Interviewer: The target is an AhpD-like protein from Nectriaceae, with this sequence: MSQPSEKLLLGAQMTQKFLGEEILERIQETSRNDLPTQIGSEYIAEVCFSSYARPELQFRERSLMNIAMMIALNRGPELRIHVEAGLRNGLTQEQICEACRHAMIYCGVPAGRDALAAASDIFATVEARTKKGNSAKLA

The starting minibinder is: NKDANGTTPEELAAQKKQFIKNHEKFAKANGGDLSAIKNFFKVMARYYYNNPGMLKFIAEQKEEFFRSQ

Computed backbone of the complex, before any changes:
């Protein structure tokens, strides 16, 4: 009889803490109720995000590493998620830009330029959401 | 007898008991963070995606929990 593992539950907690409600809801909006989605979601929570409970690195530090790895692996969609998560977890825009610039040393200028373009898009998006939220409060 | 997915009444009852334990533990660990608890219900519904009895139970537990908040 299959039962949710303790690592799955820990991973669910860490996923919410690391990504936050807004990012997580956007990822989940198109989720399906099927086997491939269950397998992927379960493994990501149980194996990937349960690791975030380890105390040796803070979420901010993990975000910085994730940004660097997504640049190196050329994972644009995941890079955008981790730039946004990085802002949420305490990286400044200046620090994210420095990470992209630093990555050019080992990943090449094109990869770093792509990363800076992704950062520009995310910074603008986050700022736009903040303005919409403030307008809703004033209305 | 079994439901459409081969789950016996005894197996379903055990799954419901374990769900309640997991929900209580998760809620304590998250100190009233309602967005985390909402995610817990989504994670559990996906875990039990092919278990109609558990999906119904999870929806009932979610409704009860958020009604009491």
């Amino acid at each position: 009889m299959s039962q949710p593992s303790e690592k799955l539950l820990l991973g669910a907690q860490m996923t919410q803490k690391f990504l936050g409600e807004e990012i997580l809801e956007r990822i989940q909006e198109t989720s399906r109720n099927d086997l491939p989605t269950q397998i992927g979601s379960e493994y990501i929570a149980e194996v990937c995000f349960s690791s975030y409970a380890r105390p040796e690195l803070q979420f901010r530090e993990r975000s910085l590493m994730n940004i660097a790895m997504m640049i190196a692996l050329n994972r644009g969609p995941e890079l955008r998620i981790h730039v946004e998560a990085g802002l949420r977890n305490g990286l400044t825009q200046e620090q994210i830009c420095e990470a992209c610039r630093h990555a050019m040393i080992y990943c090449g200028v094109p990869a770093g330029r792509d990363a800076l373009a992704a950062a520009s898009d995310i910074f603008a998006t986050v700022e736009a959401r903040t303005k919409k939220g403030n307008s809703a409060k004033l209305a | 007898n079994k439901d459409a997915n081969g789950t016996t009444p005894e197996e379903l009852a055990a799954q419901k008991k374990q769900f309640i334990k997991n929900h209580e533990k998760f809620a304590k660990a998250n100190g009233g963070d309602l967005s985390a608890i909402k995610n817990f219900f989504k994670v559990m519904a996906r875990y039990y995606y092919n278990n109609p009895g558990m999906l119904k139970f999870i929806a009932e537990q979610k409704e009860e929990f958020f009604r009491s908040q």

Designer: However plausible they seem, all structures and binding effects here are computed, not measured.

Interviewer: The first candidate carries Asn22Asp and Asn39Tyr. In the binder's first helix, Asn22 rests on the target's Leu9. In the second, Asn39 contacts the target's Gln16 and Leu24 and hydrogen-bonds to Gln28 and the Ala12 backbone. What happens?

Designer: It ranks far better and becomes the parent sequence. Asp22 stays on Leu9, while Tyr39 lies against Ala12, Thr15, Gln16 and Leu24. Covering that partly nonpolar patch probably outweighs the lost hydrogen bonds, though neither edit is isolated.

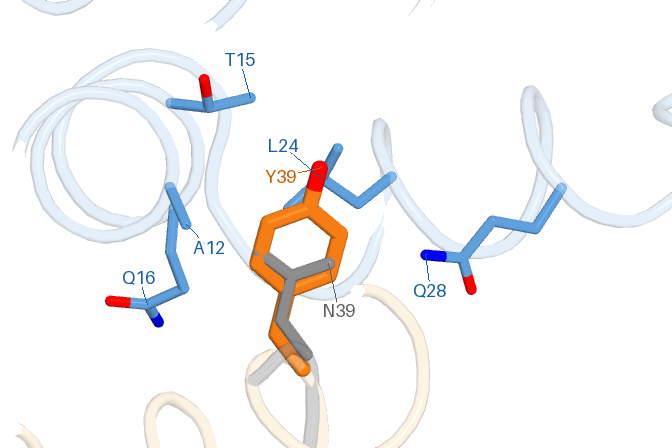
Asn39Tyr near Ala12, Thr15, Gln16, Leu24 and Gln28, with the old side chain gray, the new orange and target residues blue. In every panel, a dashed line is a polar contact in that particular model; the discussion ignores those that don't recur across predictions.

Interviewer: What about Lys42Arg and Tyr48Ile? Lys42 grazes the target's Gln28, and Tyr48 sits on its Pro4.

Designer: The calculation strongly disfavors them. No reliable binding arrangement emerges, so the cause is unclear.

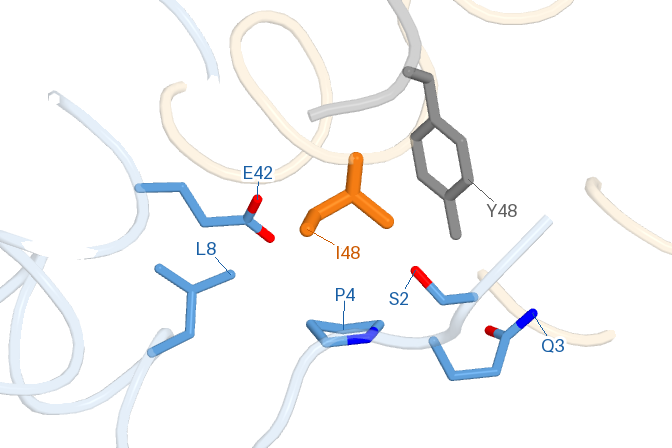
Tyr48Ile near the target's Gln3, Pro4 and Leu8.

Interviewer: Ala36 touches the target's Gln16, and Phe40 its Leu9. How do Ala36Met and Phe40Tyr fare?

Designer: The modelled interface deteriorates sharply. Met36 reaches Gln13, Gln16 and Lys17, but Tyr40 hardly meets Leu9, and the binder's Phe26 leaves Ala12. The added bulk may disrupt nonpolar packing.

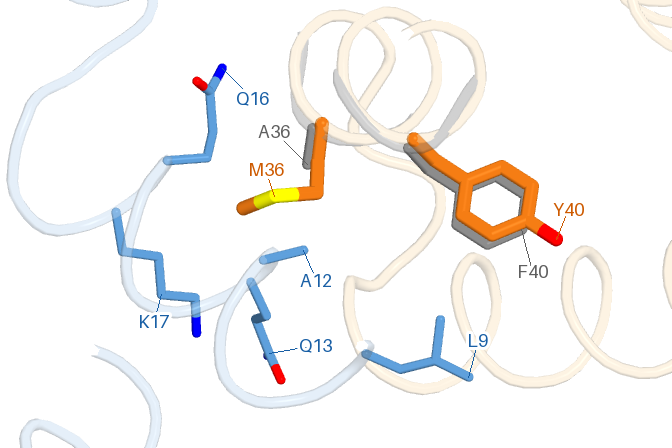
Ala36Met and Phe40Tyr near the target's Leu9, Gln13, Gln16 and Lys17.

Interviewer: Take Phe40Asp, at that Leu9 contact, with Tyr47Arg. Tyr47 hydrogen-bonds to the target's Ser2 and Gln3 backbone and contacts Pro4, Leu8 and Glu42.

Designer: That candidate ranks far worse, and its placement is uncertain. Replacing aromatic rings with charges beside nonpolar residues may be costly.

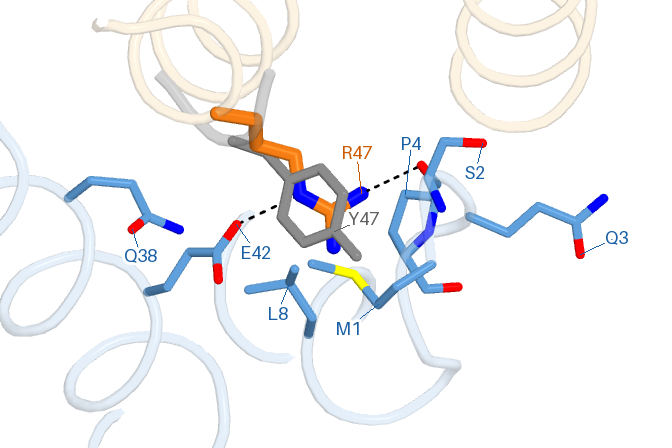
Tyr47Arg near the target's Ser2, Pro4, Leu8 and Glu42.

Interviewer: And Ala36Met with Tyr48His, changing the residues on the target's Gln16 and Pro4?

Designer: Binding is predicted to be much worse. Met36 touches Gln16 and Lys17, while His48 finds no lasting partner. Phe26 again loses the target's Ala12, hinting that methionine crowds this region.

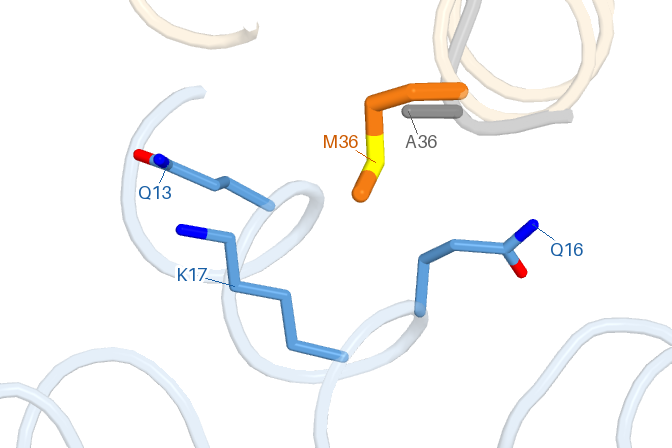
Ala36Met near the target's Gln13, Gln16 and Lys17.

Interviewer: The binder's Phe26 covers the target's Ala12 and Gln13. What if Phe26Arg joins Phe40Met, beside Leu9?

Designer: The modelled interaction gets weaker. Arg26 hydrogen-bonds to Gln13, and Met40 touches Leu9 and Ala12. These flexible chains may be poor substitutes for flat rings.

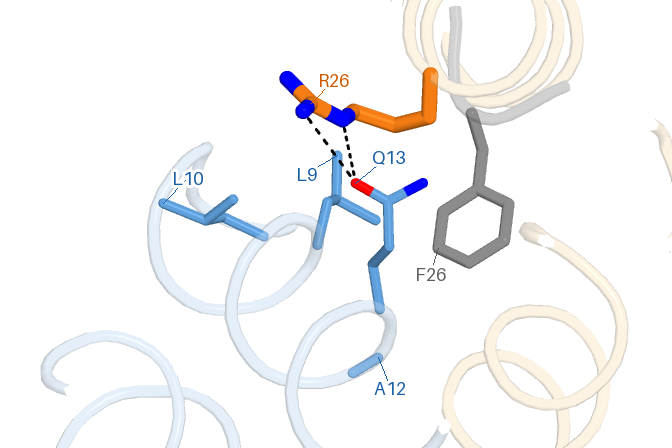
Phe26Arg near the target's Leu9, Ala12 and Gln13.

Interviewer: Consider Lys25Gly and Tyr39Met. Lys25 forms a salt bridge with the target's Glu6, and Tyr39 spans the patch from Ala12 to Leu24.

Designer: They rank much worse. Met39 keeps tyrosine's partners, but Gly25 loses the bridge. Glycine may also loosen the helix, and methionine may fill the patch less well.

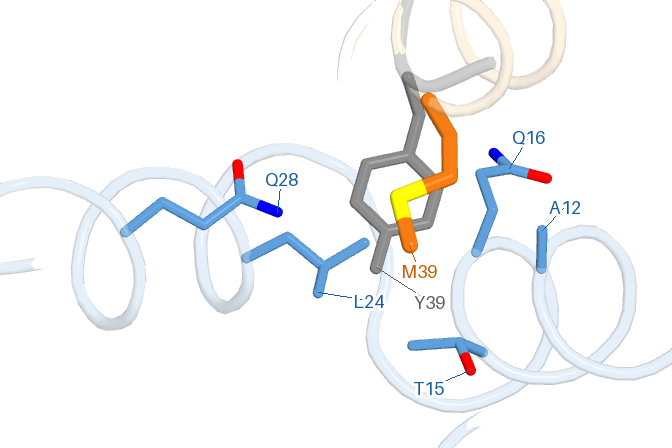
Tyr39Met near the target's Ala12, Thr15, Gln16 and Leu24.

Interviewer: What do Lys25Arg and Tyr39Arg do at those same sites?

Designer: Predicted binding is far worse. Arg25 preserves the Glu6 bridge. Arg39 touches Leu24 and hydrogen-bonds to Gln28 but abandons Ala12, Thr15 and Gln16, while the binder's Lys38 loses its bridges to Glu21 and Glu25. That points tentatively to position 39.

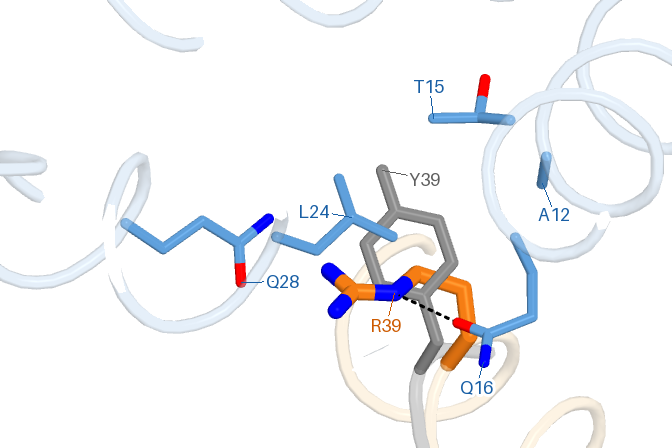
Tyr39Arg near the target's Ala12, Gln16, Leu24 and Gln28.

Interviewer: How about Arg46His and Tyr49His? Arg46 hydrogen-bonds to the target's Ser31 and lies along Thr37 and Gln38. Tyr49, just past the second helix, covers the target's Asn33, Asp34, Leu35 and Gln38.

Designer: The pair is heavily disfavored by the calculation. Both histidines contact only Gln38, apparently too short to reach the target's loop.

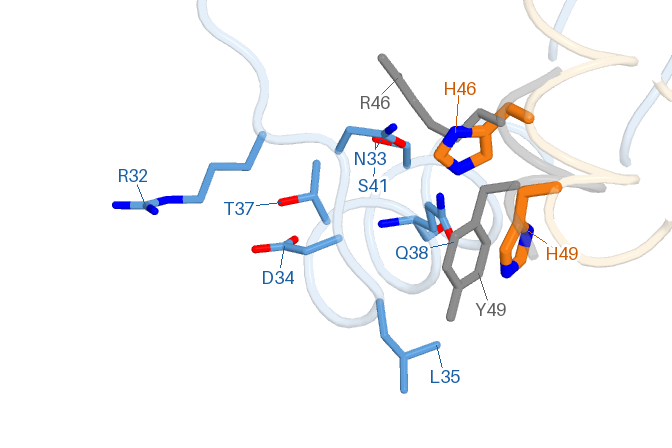
Arg46His and Tyr49His near the target's Asn33, Leu35, Thr37 and Gln38.

Interviewer: Now Tyr47His and Asn51Asp. Tyr47 lies between the target's N-terminus and Glu42, and Asn51, in a loop, has no stable partner.

Designer: The modelled interface improves, making this the parent sequence. His47 keeps Pro4 and hydrogen-bonds to Glu42 and the Ser2 backbone, while its own backbone bonds to Gln38. Asp51 only brushes Met1. Histidine's compact, polar ring may suit the acidic neighbor. The gain comes despite Lys25 losing Glu6 and Phe40 losing Leu9.

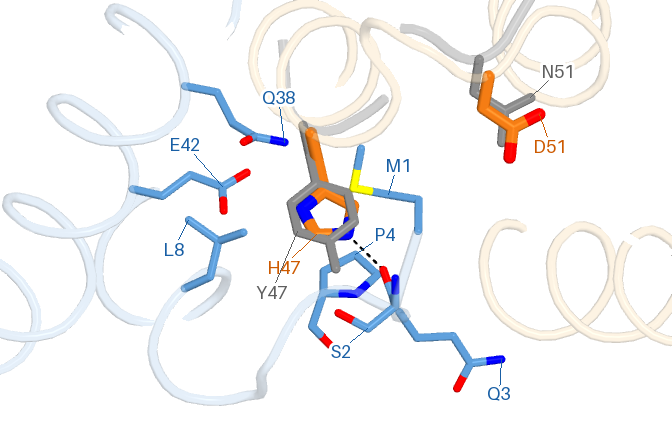
Tyr47His and Asn51Asp near the target's Met1, Ser2, Pro4 and Glu42.

Interviewer: What of Asp22Tyr and Arg46Lys? Asp22 touches the target's Leu9, and Arg46 now hydrogen-bonds to its Arg32 backbone beside Thr37 and Gln38.

Designer: They rank worse. Tyr22 adds Pro4, Ser5 and Glu6, and Lys46 adds hydrogen bonds to Ser31 and Asn33. Some contacts vanish elsewhere, including the binder's Gln15 with Met1, but the contacts do not clearly explain the decline.

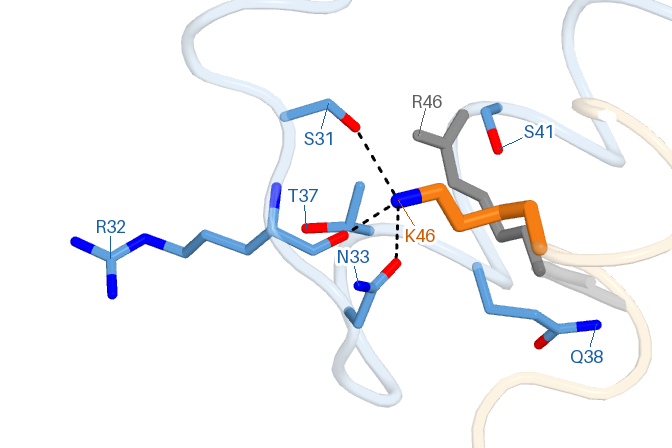
Arg46Lys near the target's Ser31, Arg32, Asn33 and Gln38.

Interviewer: Suppose Phe26Leu changes the contact with the target's Ala12 and Gln13, and Arg46Tyr the one with its Arg32 loop.

Designer: The modelled interaction weakens greatly. Leu26 only skims Leu9 and Gln13, and Tyr46 meets Gln38 and Ser41 without bonding to the loop. Both losses could contribute.

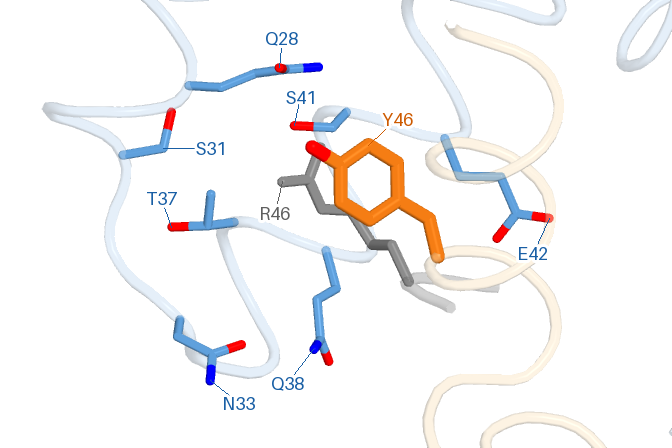
Arg46Tyr near the target's Asn33, Gln38 and Ser41.

Interviewer: Ala45 lightly touches the target's Asn33, and His47 bonds to its Ser2 and Glu42. What follows from Ala45Ser and His47Tyr?

Designer: The candidate is predicted to bind worse. Ser45 changes little, while Tyr47 regains Gln3 and Leu8 but lacks the Glu42 hydrogen bond. Since Asp51 remains, this suggests histidine contributed to the earlier gain.

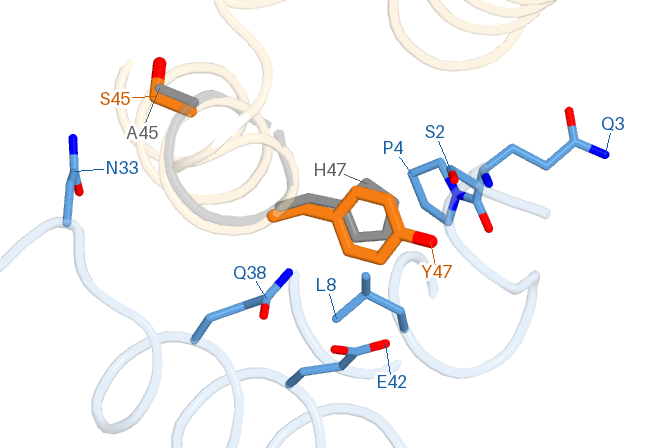
His47Tyr and Ala45Ser near the target's Gln3, Leu8, Asn33 and Glu42.

Interviewer: And Arg46Thr with His47Trp, replacing the residues bonded to the target's Arg32, Ser2 and Glu42?

Designer: The calculation disfavors them. Thr46 retains Thr37 and Gln38, and Trp47 spreads over Met1, Gln3, Pro4, Leu8 and Glu42. Neither hydrogen-bonds to the target, and broader packing apparently does not compensate.

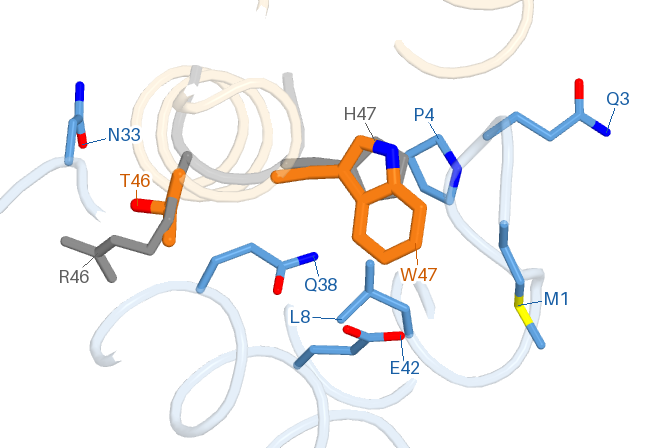
His47Trp and Arg46Thr near the target's Pro4, Leu8, Gln38 and Glu42.

Interviewer: How does Phe26Val, over the target's Ala12 and Gln13, fare with Asp33Met, where a binder loop grazes Gln16?

Designer: It ranks worse. Met33 remains peripheral, and Val26 scarcely reaches Gln13. Valine is probably too small to replace the ring.

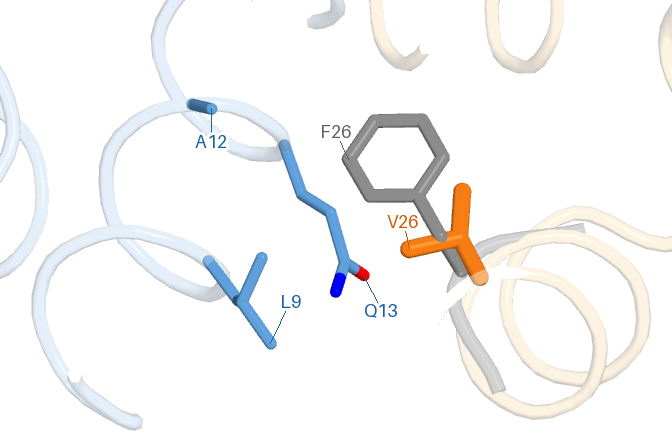
Phe26Val near the target's Leu9, Ala12 and Gln13.

Interviewer: Take Phe26Lys at that site with Tyr49Arg, where tyrosine covers the target's Asn33 to Leu35 and Gln38.

Designer: The modelled interface deteriorates badly. The binder shifts, and Lys26 pairs with Glu6, leaving Ala12 and Gln13. Arg49 keeps tyrosine's partners and hydrogen-bonds to Gln38, so losing Phe26 seems the likelier cause.

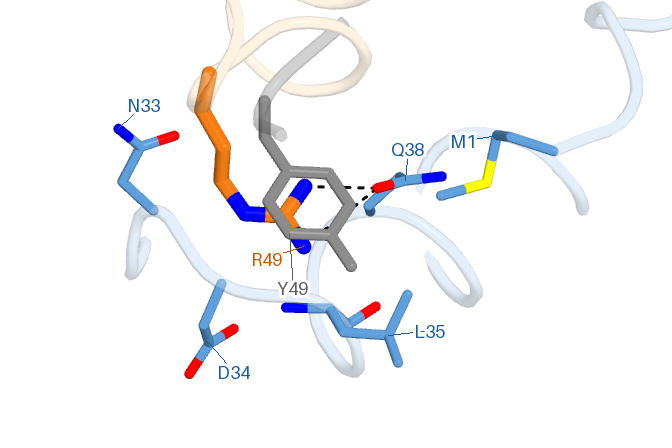
Tyr49Arg near the target's Asn33, Asp34, Leu35 and Gln38.

Interviewer: What about Phe26Pro, again over Ala12 and Gln13, plus Lys38Glu, where lysine forms a salt bridge with the target's Glu21?

Designer: That ranks far worse, with no dependable model of the complex. Proline may break the first helix, and Glu38 could repel Glu21.

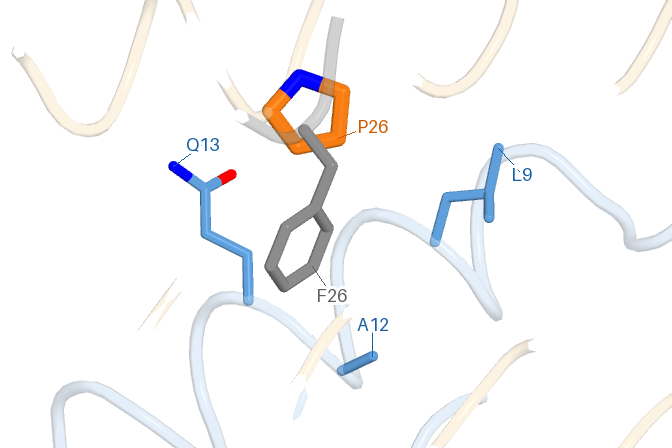
Phe26Pro near the target's Leu9, Ala12 and Gln13.

Interviewer: Ala29 and Asn30, in the first helix, both brush the target's Gln13 and Lys17, and Asn30 also Gln16. What do Ala29Asp and Asn30Ser do?

Designer: The modelled interaction gets stronger, and both edits join the parent sequence. Their own contacts stay faint, but the binder's Phe26 backbone now hydrogen-bonds to Gln13, and its Ser35 switches its hydrogen bond from Gln16 to Glu21. Asp29 may attract Lys17, though no salt bridge appears.

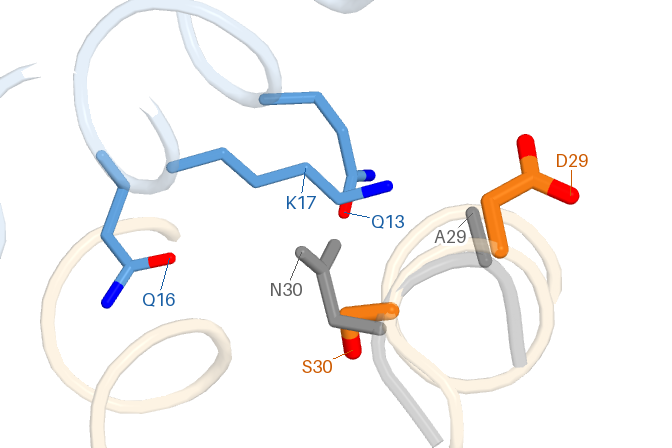
Ala29Asp and Asn30Ser near the target's Gln13, Gln16 and Lys17.

Interviewer: Which design ranks best overall?

Designer: That one, carrying Asn22Asp, Ala29Asp, Asn30Ser, Asn39Tyr, Tyr47His and Asn51Asp. It ranks far better than the start, and its interface is confidently predicted. Its sequence is: NKDANGTTPEELAAQKKQFIKDHEKFAKDSGGDLSAIKYFFKVMARHYYNDPGMLKFIAEQKEEFFRSQ

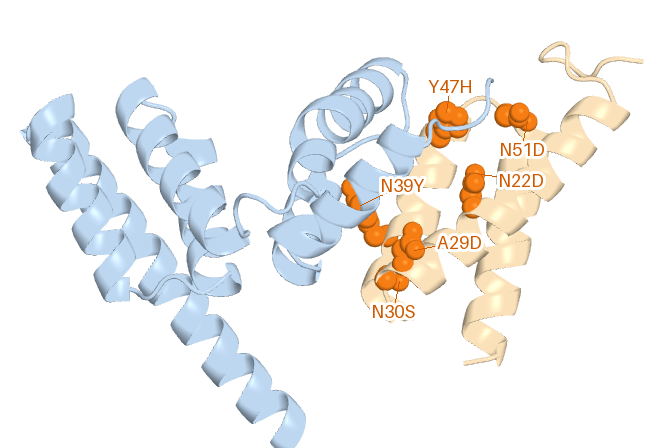
The final complex, with the target pale blue, the binder pale orange and side chains differing from the start as orange spheres.

Interviewer: So what does this target want from a binder?

Designer: The predictions favor aromatic rings against the target's Ala12 helix: Phe26 over Ala12 and Gln13, and Tyr39 reaching across to Leu24. They favor a positive Lys38 facing Glu21 and Glu25, and a compact, hydrogen-bonding His47 between Ser2 and Glu42. The long Arg46 and aromatic Tyr49 hold the target's loop and Gln38, while Tyr48 meets its N-terminus.

Candidates rank worse when they replace Phe26, Tyr39 or Phe40, enlarge Ala36, shorten Arg46, or put glycine or proline in the first helix. Because the edits come in pairs, each preference is an inference, and extra contacts alone do not ensure better predicted binding.